User: What is the target?

Reply: It is a DUF5615 domain-containing protein from Bryobacterales, possibly just one domain of it.

User: Where does the 93-residue minibinder sit? Here are the sequences.

Target: MRIRFQADADLDPDIGRGILRREPAIDWRPAKGFIADATPDPEVLRFAADNGRVLVSGDVSTIPRHFAAFIATRTSPGVILIPSRATVGYVIEKLLLTWLSWIAEDIENQIWWLPG

Starting binder: SKKTAKKLVRKFEEEFLEYGPDGFLLFEAEVEDLSMKVKAEPDGNLIKVTVRVSNSENGKKVKVPVMFSADTDEDEILDFVADLAEQLLELVQ

Folding the sequences together gives this model.
Amino acid sequence: MRIRFQADADLDPDIGRGILRREPAIDWRPAKGFIADATPDPEVLRFAADNGRVLVSGDVSTIPRHFAAFIATRTSPGVILIPSRATVGYVIEKLLLTWLSWIAEDIENQIWWLPG
Amino acid sequence: SKKTAKKLVRKFEEEFLEYGPDGFLLFEAEVEDLSMKVKAEPDGNLIKVTVRVSNSENGKKVKVPVMFSADTDEDEILDFVADLAEQLLELVQ
């Protein structure tokens, strides 16, 4: 199965727009309309897992501990972490390569850290 | 304790690049009730780093596998893994 993505509320919306312009076949769900800005990390992780989506988040300092607690009791589709210094263009290219090269099983219960 | 967790993370930072029998980084240490293991394995053009922590006092354990690009700067890997380990050690206390 191809990876399906869920953007976290703090992720630059230009990332999702740029991805979909390059490859419309990608199943990308924006945060707007799905995840409120103040939603706690455990709820964000649960929401992404309930919808079978890999979470894409810039929250590199707090998501890891909540992810560890989450996967102790429940399967996660995985998390992609994006450091704040990464440019939108770089992130788009890396996510496109990830979607083209990987399947959902490759990232299940794992963190994929995108270099900044 | 928080002091014990910091001691483990400091040991990791000092010993990060030692090679194990698989030709890649292995770190394993224990201080009082806390244990920490970090294993880095090549996976094509990726590096899979698994961080495991446990607390023998309460029986709690967690592990997190993290994937990095093989060309990721070693200092960036070190910094992320050290911060992750600190978070996980706090989680099991």
């Amino acid at each position: 199965m191809r990876i399906r993505f869920q953007a976290d509320a703090d992720l630059d919306p230009d990332i999702g727009r740029g991805i979909l312009r390059r490859e419309p076949a990608i199943d990308w769900r924006p945060a707007k309309g799905f995840i409120a800005d103040a939603t706690p990390d455990p709820e964000v992780l649960r929401f992404a897992a309930d919808n079978g989506r890999v979470l894409v988040s810039g929250d590199v300092s707090t998501i890891p501990r909540h992810f560890a607690a989450f996967i102790a009791t429940r399967t996660s589709p995985g998390v992609i972490l994006i450091p704040s210094r990464a440019t939108v263009g770089y992130v788009i290219e890396k996510l496109l390569l990830t979607w083209l090269s990987w399947i959902a099983e490759d990232i299940e219960n794992q963190i994929w850290w995108l270099p900044g | 304790s928080k002091k014990t967790a910091k001691k483990l993370v400091r040991k990791f930072e000092e010993e990060f690049l030692e090679y194990g029998p698989d030709g890649f980084l292995l770190f394993e240490a224990e201080v009082e009730d806390l244990s920490m293991k970090v294993k880095a394995e090549p996976d094509g053009n990726l590096i899979k780093v698994t961080v495991r922590v446990s607390n023998s006092e309460n029986g709690k354990k967690v592990k997190v596998p993290v994937m990095f690009s093989a060309d990721t700067d070693e200092d960036e890997i070190l910094d992320f893994v050290a911060d992750l380990a600190e978070q996980l050690l706090e989680l099991v206390q």

Reply: Its fourth strand pairs with the target strand spanning Gln110 to Trp113, and its second helix lies against the target around Pro64 and Arg65. All structures and binding effects here are computed estimates, untested by experiment.

User: Binder Lys48 grazes target Gln110, binder Glu76 forms a salt bridge with target Arg85, and binder Leu91 touches target Ala69. Is K48E/E76R/L91H a predicted improvement or regression?

Reply: A large regression. Glu48 has no stable contact, His91 keeps Ala69, and Arg76 lies against target Trp113 and Gly116. Replacing the salt bridge with like charges may hurt, though the mutations are not tested separately.

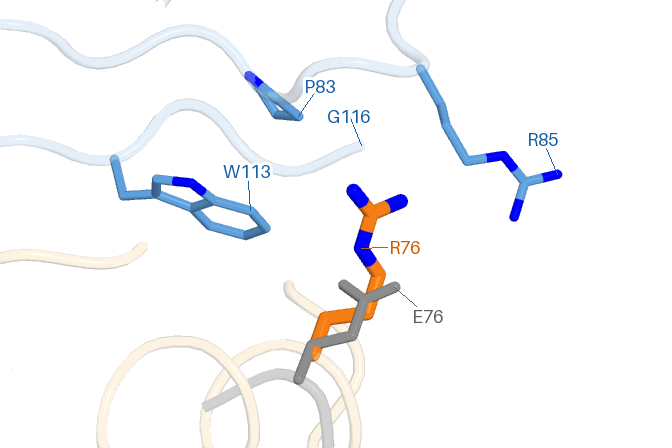
E76R near target Arg85, Trp113 and Gly116, with the old side chain gray, the new one orange and target residues blue. Throughout, dashed lines are the polar contacts of just the one model drawn; the text goes by what most predictions agree on, which may be fewer bonds.

User: Binder Val66 touches target Ile111; binder Met67, target Trp102, Gln110 and Trp112; and binder Phe80, target Leu81 and Trp113. What does V66Y/M67L/F80W do to the complex's modeled strength?

Reply: It weakens it greatly. No reliable binding pose emerges, so any explanation is tentative, but two enlarged side chains may crowd the interface.

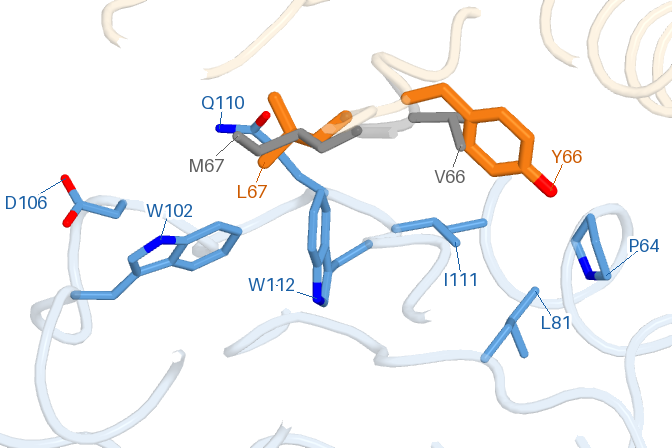
M67L and V66Y with target Trp102, Gln110, Ile111 and Trp112.

User: Binder Phe68, on the pairing strand, rests on target Trp113. Does F68R leave predicted binding increased, decreased or unchanged?

Reply: Sharply decreased. Arg68 still touches Trp113 and hydrogen-bonds to its backbone, but several contacts from the binder's helix disappear, including the bridge to target Arg85. A charge probably suits this nonpolar spot poorly.

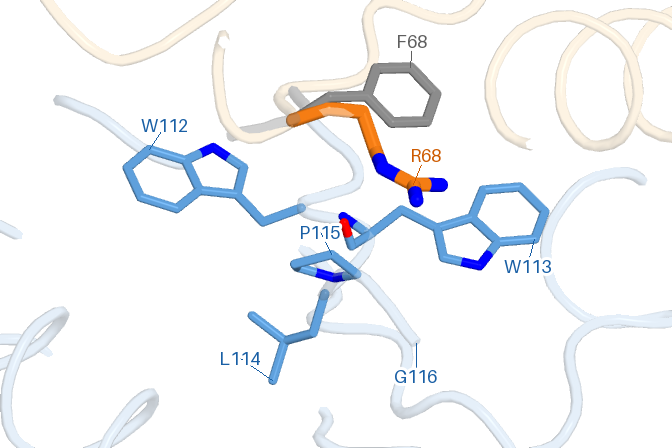
F68R with target Trp112, Trp113 and Pro115.

User: Binder Phe80 reaches from the helix to target Leu81 and Trp113. Is F80H predicted to be a poorer binder?

Reply: Yes, poorer. His80 hydrogen-bonds to Trp113 but loses Leu81, and the bridge to target Arg85 goes too. The polar ring seems a poor substitute for hydrophobic packing.

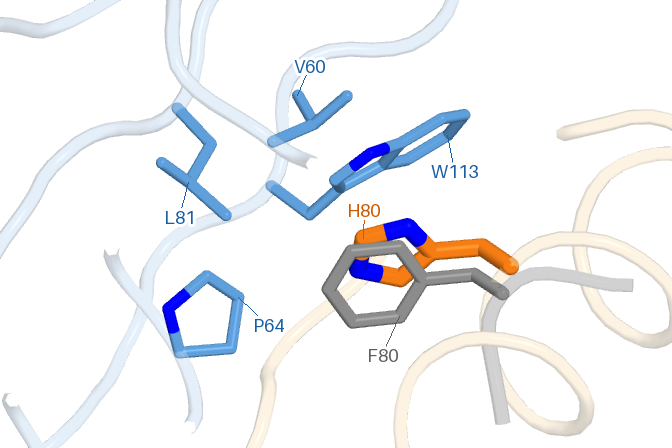
F80H with target Pro64, Leu81 and Trp113.

User: Binder Val62, on the pairing strand, just brushes target Ala68. Which way, if any, does V62F move predicted binding?

Reply: Upward. Phe62 covers target Ala68, Ala69 and Ala72, whose small side chains likely leave room for a broad ring against their helix. This mutant becomes the parent sequence, the basis for comparison.

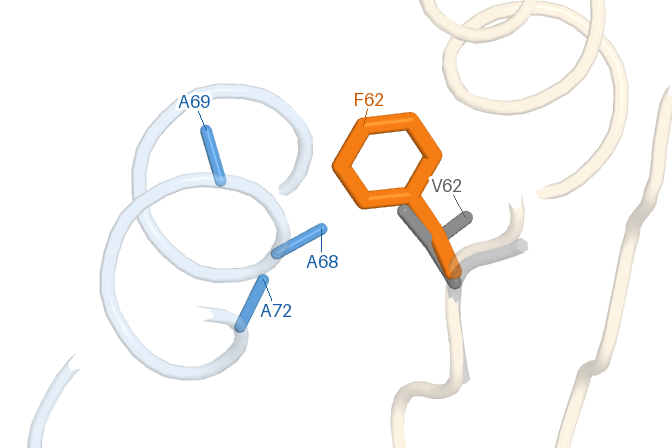
V62F with target Ala68, Ala69 and Ala72.

User: Is F68V, which shrinks the binder residue lying on target Trp113, a predicted improvement or regression?

Reply: Neither; it performs on par and is not kept. Val68 touches target Trp113 and Pro115, suggesting that a nonpolar side chain suffices without a ring.

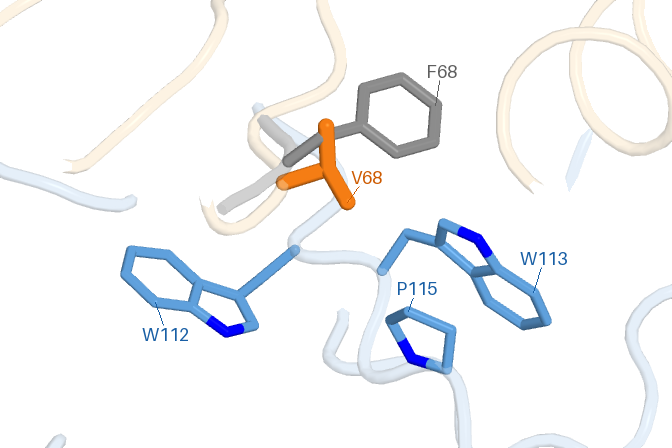
F68V with target Trp113 and Pro115.

User: E76D shortens the binder acid paired with target Arg85. What does it do to the complex's modeled strength?

Reply: It strengthens it. Asp76 keeps the salt bridge and also touches target Trp113, so the shorter acid may fit more snugly. It joins Phe62 in the parent sequence.

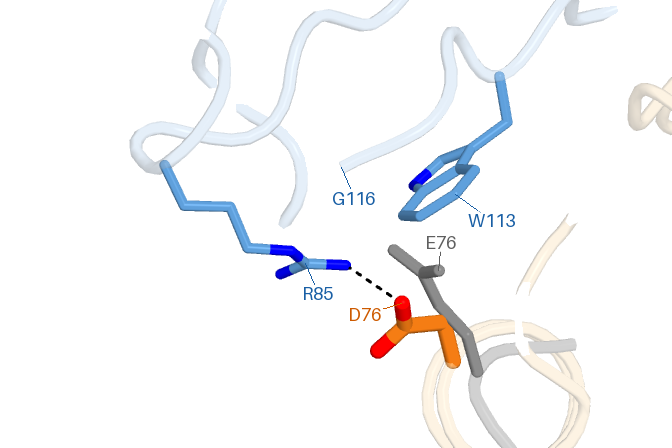
E76D with target Arg85 and Trp113.

User: Binder Lys63 skims target Ile71, binder Pro65 touches target Gln110, and binder Phe80 contacts target Pro64, Leu81 and Trp113. How would you classify the predicted effect of K63E/P65E/F80L?

Reply: Binding is essentially unchanged, and the parent sequence stays. Glu63 remains peripheral, Glu65 hydrogen-bonds to Gln110, and Leu80 retains only Trp113. Gains and losses may cancel.

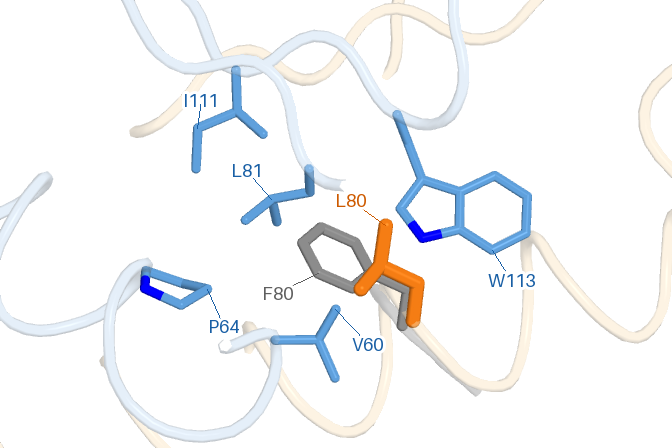
F80L with target Pro64, Leu81 and Trp113.

User: Binder Phe62 covers the three target alanines, binder Met67 lies on target Trp102, Gln110 and Trp112, and binder Ser69 grazes target Lys94 and Trp112. Is F62R/M67L/S69V predicted to bind more poorly?

Reply: Yes. Leu67 preserves methionine's contacts and Val69 reaches target Pro115, but Arg62 touches only target Ala72. Reduced coverage of the alanines is a plausible cause.

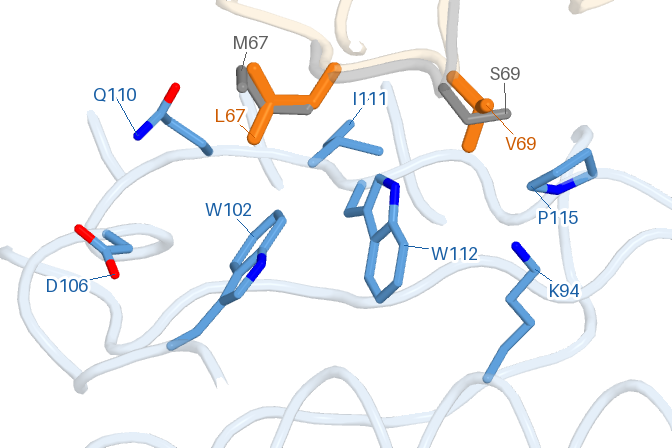
M67L and S69V with target Trp102, Trp112 and Pro115.

User: Binder Leu46 touches target Trp102 and Trp112, binder Val66 touches target Ile111, and binder Asp83 barely reaches target Ser61. Where does L46V/V66F/D83T move predicted binding?

Reply: Steeply downward. Val46 loses Trp112 and Thr83 makes no lasting contact. Phe66 keeps Ile111, but binder Val64 loses it. Thinner packing or crowding at binder position 66 could be responsible.

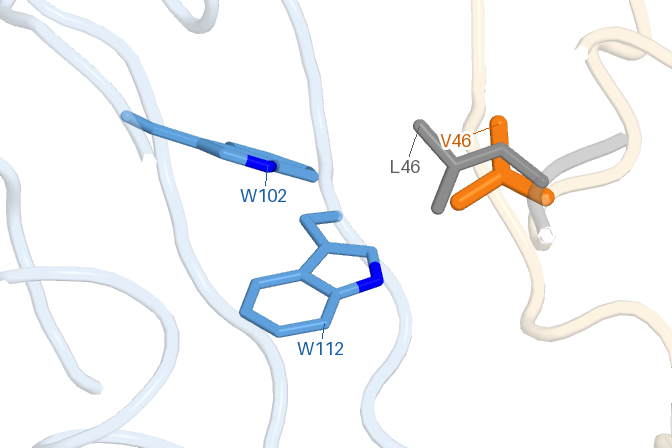
L46V with target Trp102 and Trp112.

User: Binder Pro65 touches target Gln110 and makes a backbone hydrogen bond with target Ile111. Is P65T a predicted improvement or regression?

Reply: Neither, so proline stays. Thr65 keeps both interactions. Glutamate also preserves the backbone bond, which may matter more here than the side chain.

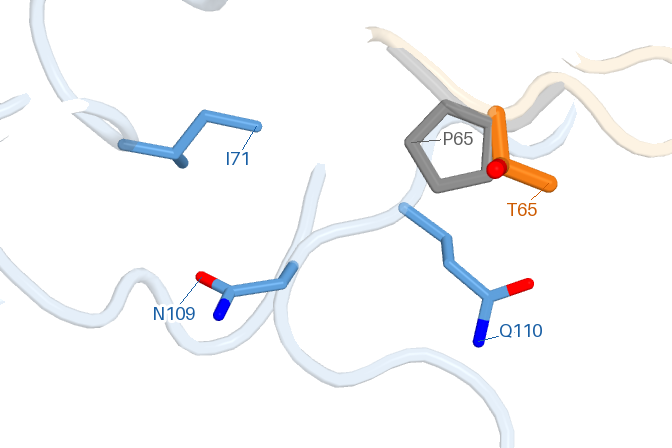
P65T with target Asn109 and Gln110.

User: Binder Leu84, in the helix, leans on target Pro64. What does L84I do to the complex's modeled strength?

Reply: Nothing notable, and leucine stays. Ile84 also touches Pro64, and the two similar side chains appear interchangeable.

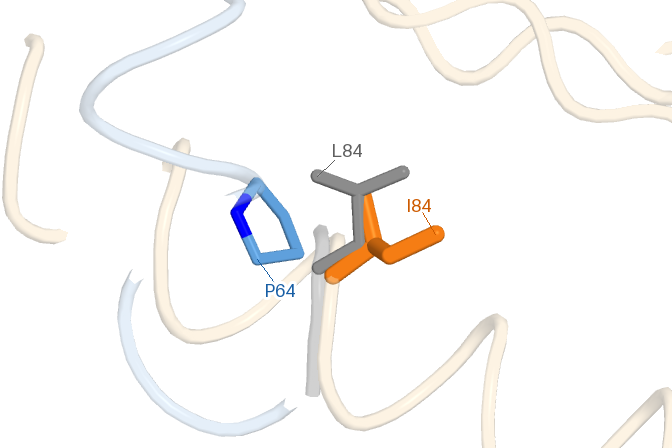
L84I with target Pro64.

User: F62L alters the binder residue covering target Ala68, Ala69 and Ala72. Is predicted binding increased, decreased or unchanged?

Reply: Decreased. Leu62 only skims Ala68 and Ala72. As with the original valine, being hydrophobic seems insufficient without the ring's breadth.

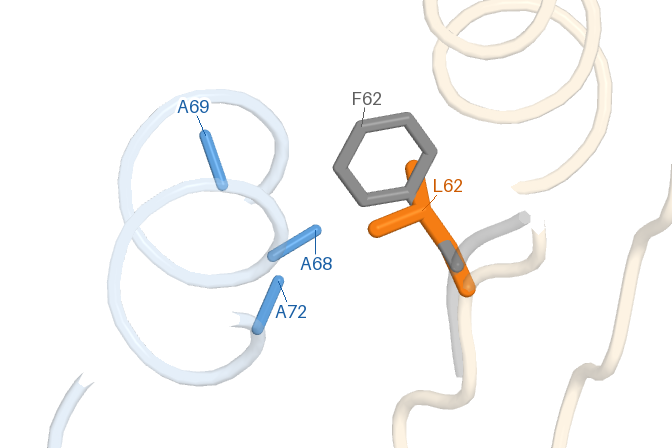
F62L with target Ala68, Ala69 and Ala72.

User: Is F68I, again at the binder position against target Trp113, predicted to be a poorer binder?

Reply: No, an equivalent one, and it is not adopted. Ile68 holds the Trp113 contact, consistent with this spot accepting several nonpolar shapes.

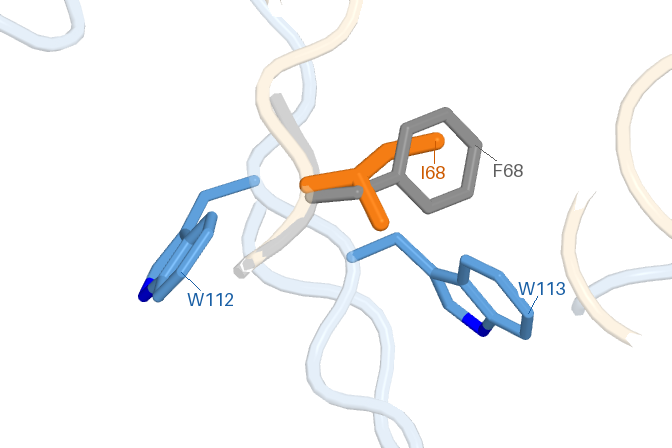
F68I with target Trp112 and Trp113.

User: Binder Phe62 meets the target alanines, binder Met67 meets target Trp102, Gln110 and Trp112, and binder Leu84 meets target Pro64. Which way does F62M/M67F/L84F move predicted binding?

Reply: Downward. Met62 touches only target Ala68, and Phe67 loses Trp102. Phe84 adds target Ala68 and Ile111, but binder Val64 loses those and target Phe67. The ring at binder position 84 may displace existing packing.

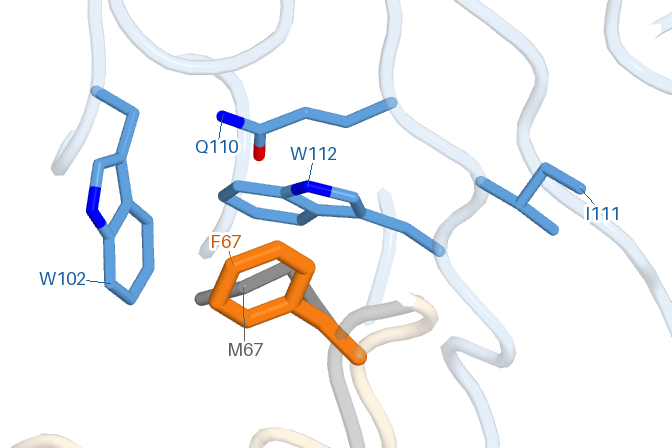
M67F with target Trp102, Gln110 and Trp112.

User: Binder Leu46 touches target Trp102 and Trp112, binder Phe62 covers the alanines, and binder Gln87 hydrogen-bonds to the backbone of target Ser61 and Arg65. Is L46K/F62A/Q87E a predicted improvement or regression?

Reply: A regression. Lys46 keeps both tryptophans, and Glu87 trades the backbone bonds for a salt bridge with Arg65. Ala62 has no consistent contact, making the missing ring a likely contributor.

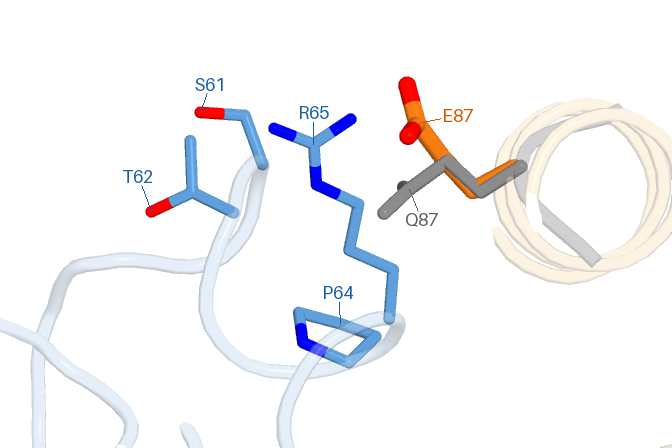
Q87E with target Ser61 and Arg65.

User: Binder Met67 rests on target Trp102, Gln110 and Trp112, binder Asp83 grazes target Ser61, and binder Gln87 bonds to the backbone of target Ser61 and Arg65. What does M67N/D83H/Q87E do to the complex's modeled strength?

Reply: It strengthens it, and all three are kept. Asn67 gives up Trp102 but hydrogen-bonds to Gln110, retaining Trp112 and the strand pairing. His83 touches Ser61 and bonds to its backbone, while Glu87 forms a salt bridge with Arg65. These polar matches may explain the gain, but none can be credited alone.

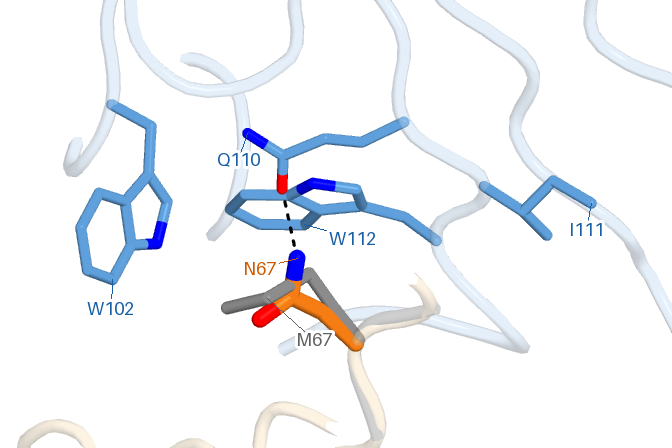
M67N with target Trp102, Gln110 and Trp112.

User: Which design is best overall?

Reply: That last mutant, V62F/M67N/E76D/D83H/Q87E relative to the start, which it far surpasses in predicted binding.

Final binder: SKKTAKKLVRKFEEEFLEYGPDGFLLFEAEVEDLSMKVKAEPDGNLIKVTVRVSNSENGKKFKVPVNFSADTDEDDILDFVAHLAEELLELVQ

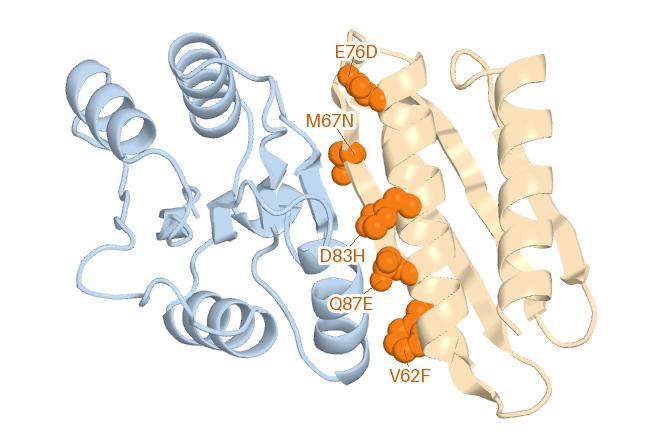
The final complex, with the target pale blue, the binder pale orange and side chains that differ from the start as orange spheres.

User: What does this target want from a binder?

Reply: The predictions favor a paired strand, with binder positions 65 and 67 bonding to the backbone of target Ile111 and Trp113, surrounded by nonpolar packing. On the binder, that means phenylalanine at 62 over the alanines, phenylalanine, valine or isoleucine at 68, and leucine or isoleucine at 84. The best design also keeps Leu46 on target Trp102 and Trp112, Val64 and Val66 on target Ile111, and Phe80 on target Leu81 and Trp113.

Among polar binder residues, the models prefer aspartate at 76, although in the final complex it touches target Trp113 without the Arg85 bridge. They favor Asn67, His83 and Glu87 as a set, with binder Glu87 and Glu90 both pairing with target Arg65.

They disfavor arginine at binder position 68, histidine at 80 and smaller side chains at 62. Arginine at 76 and aromatic rings at 66 also look risky, though these appear only alongside other mutations.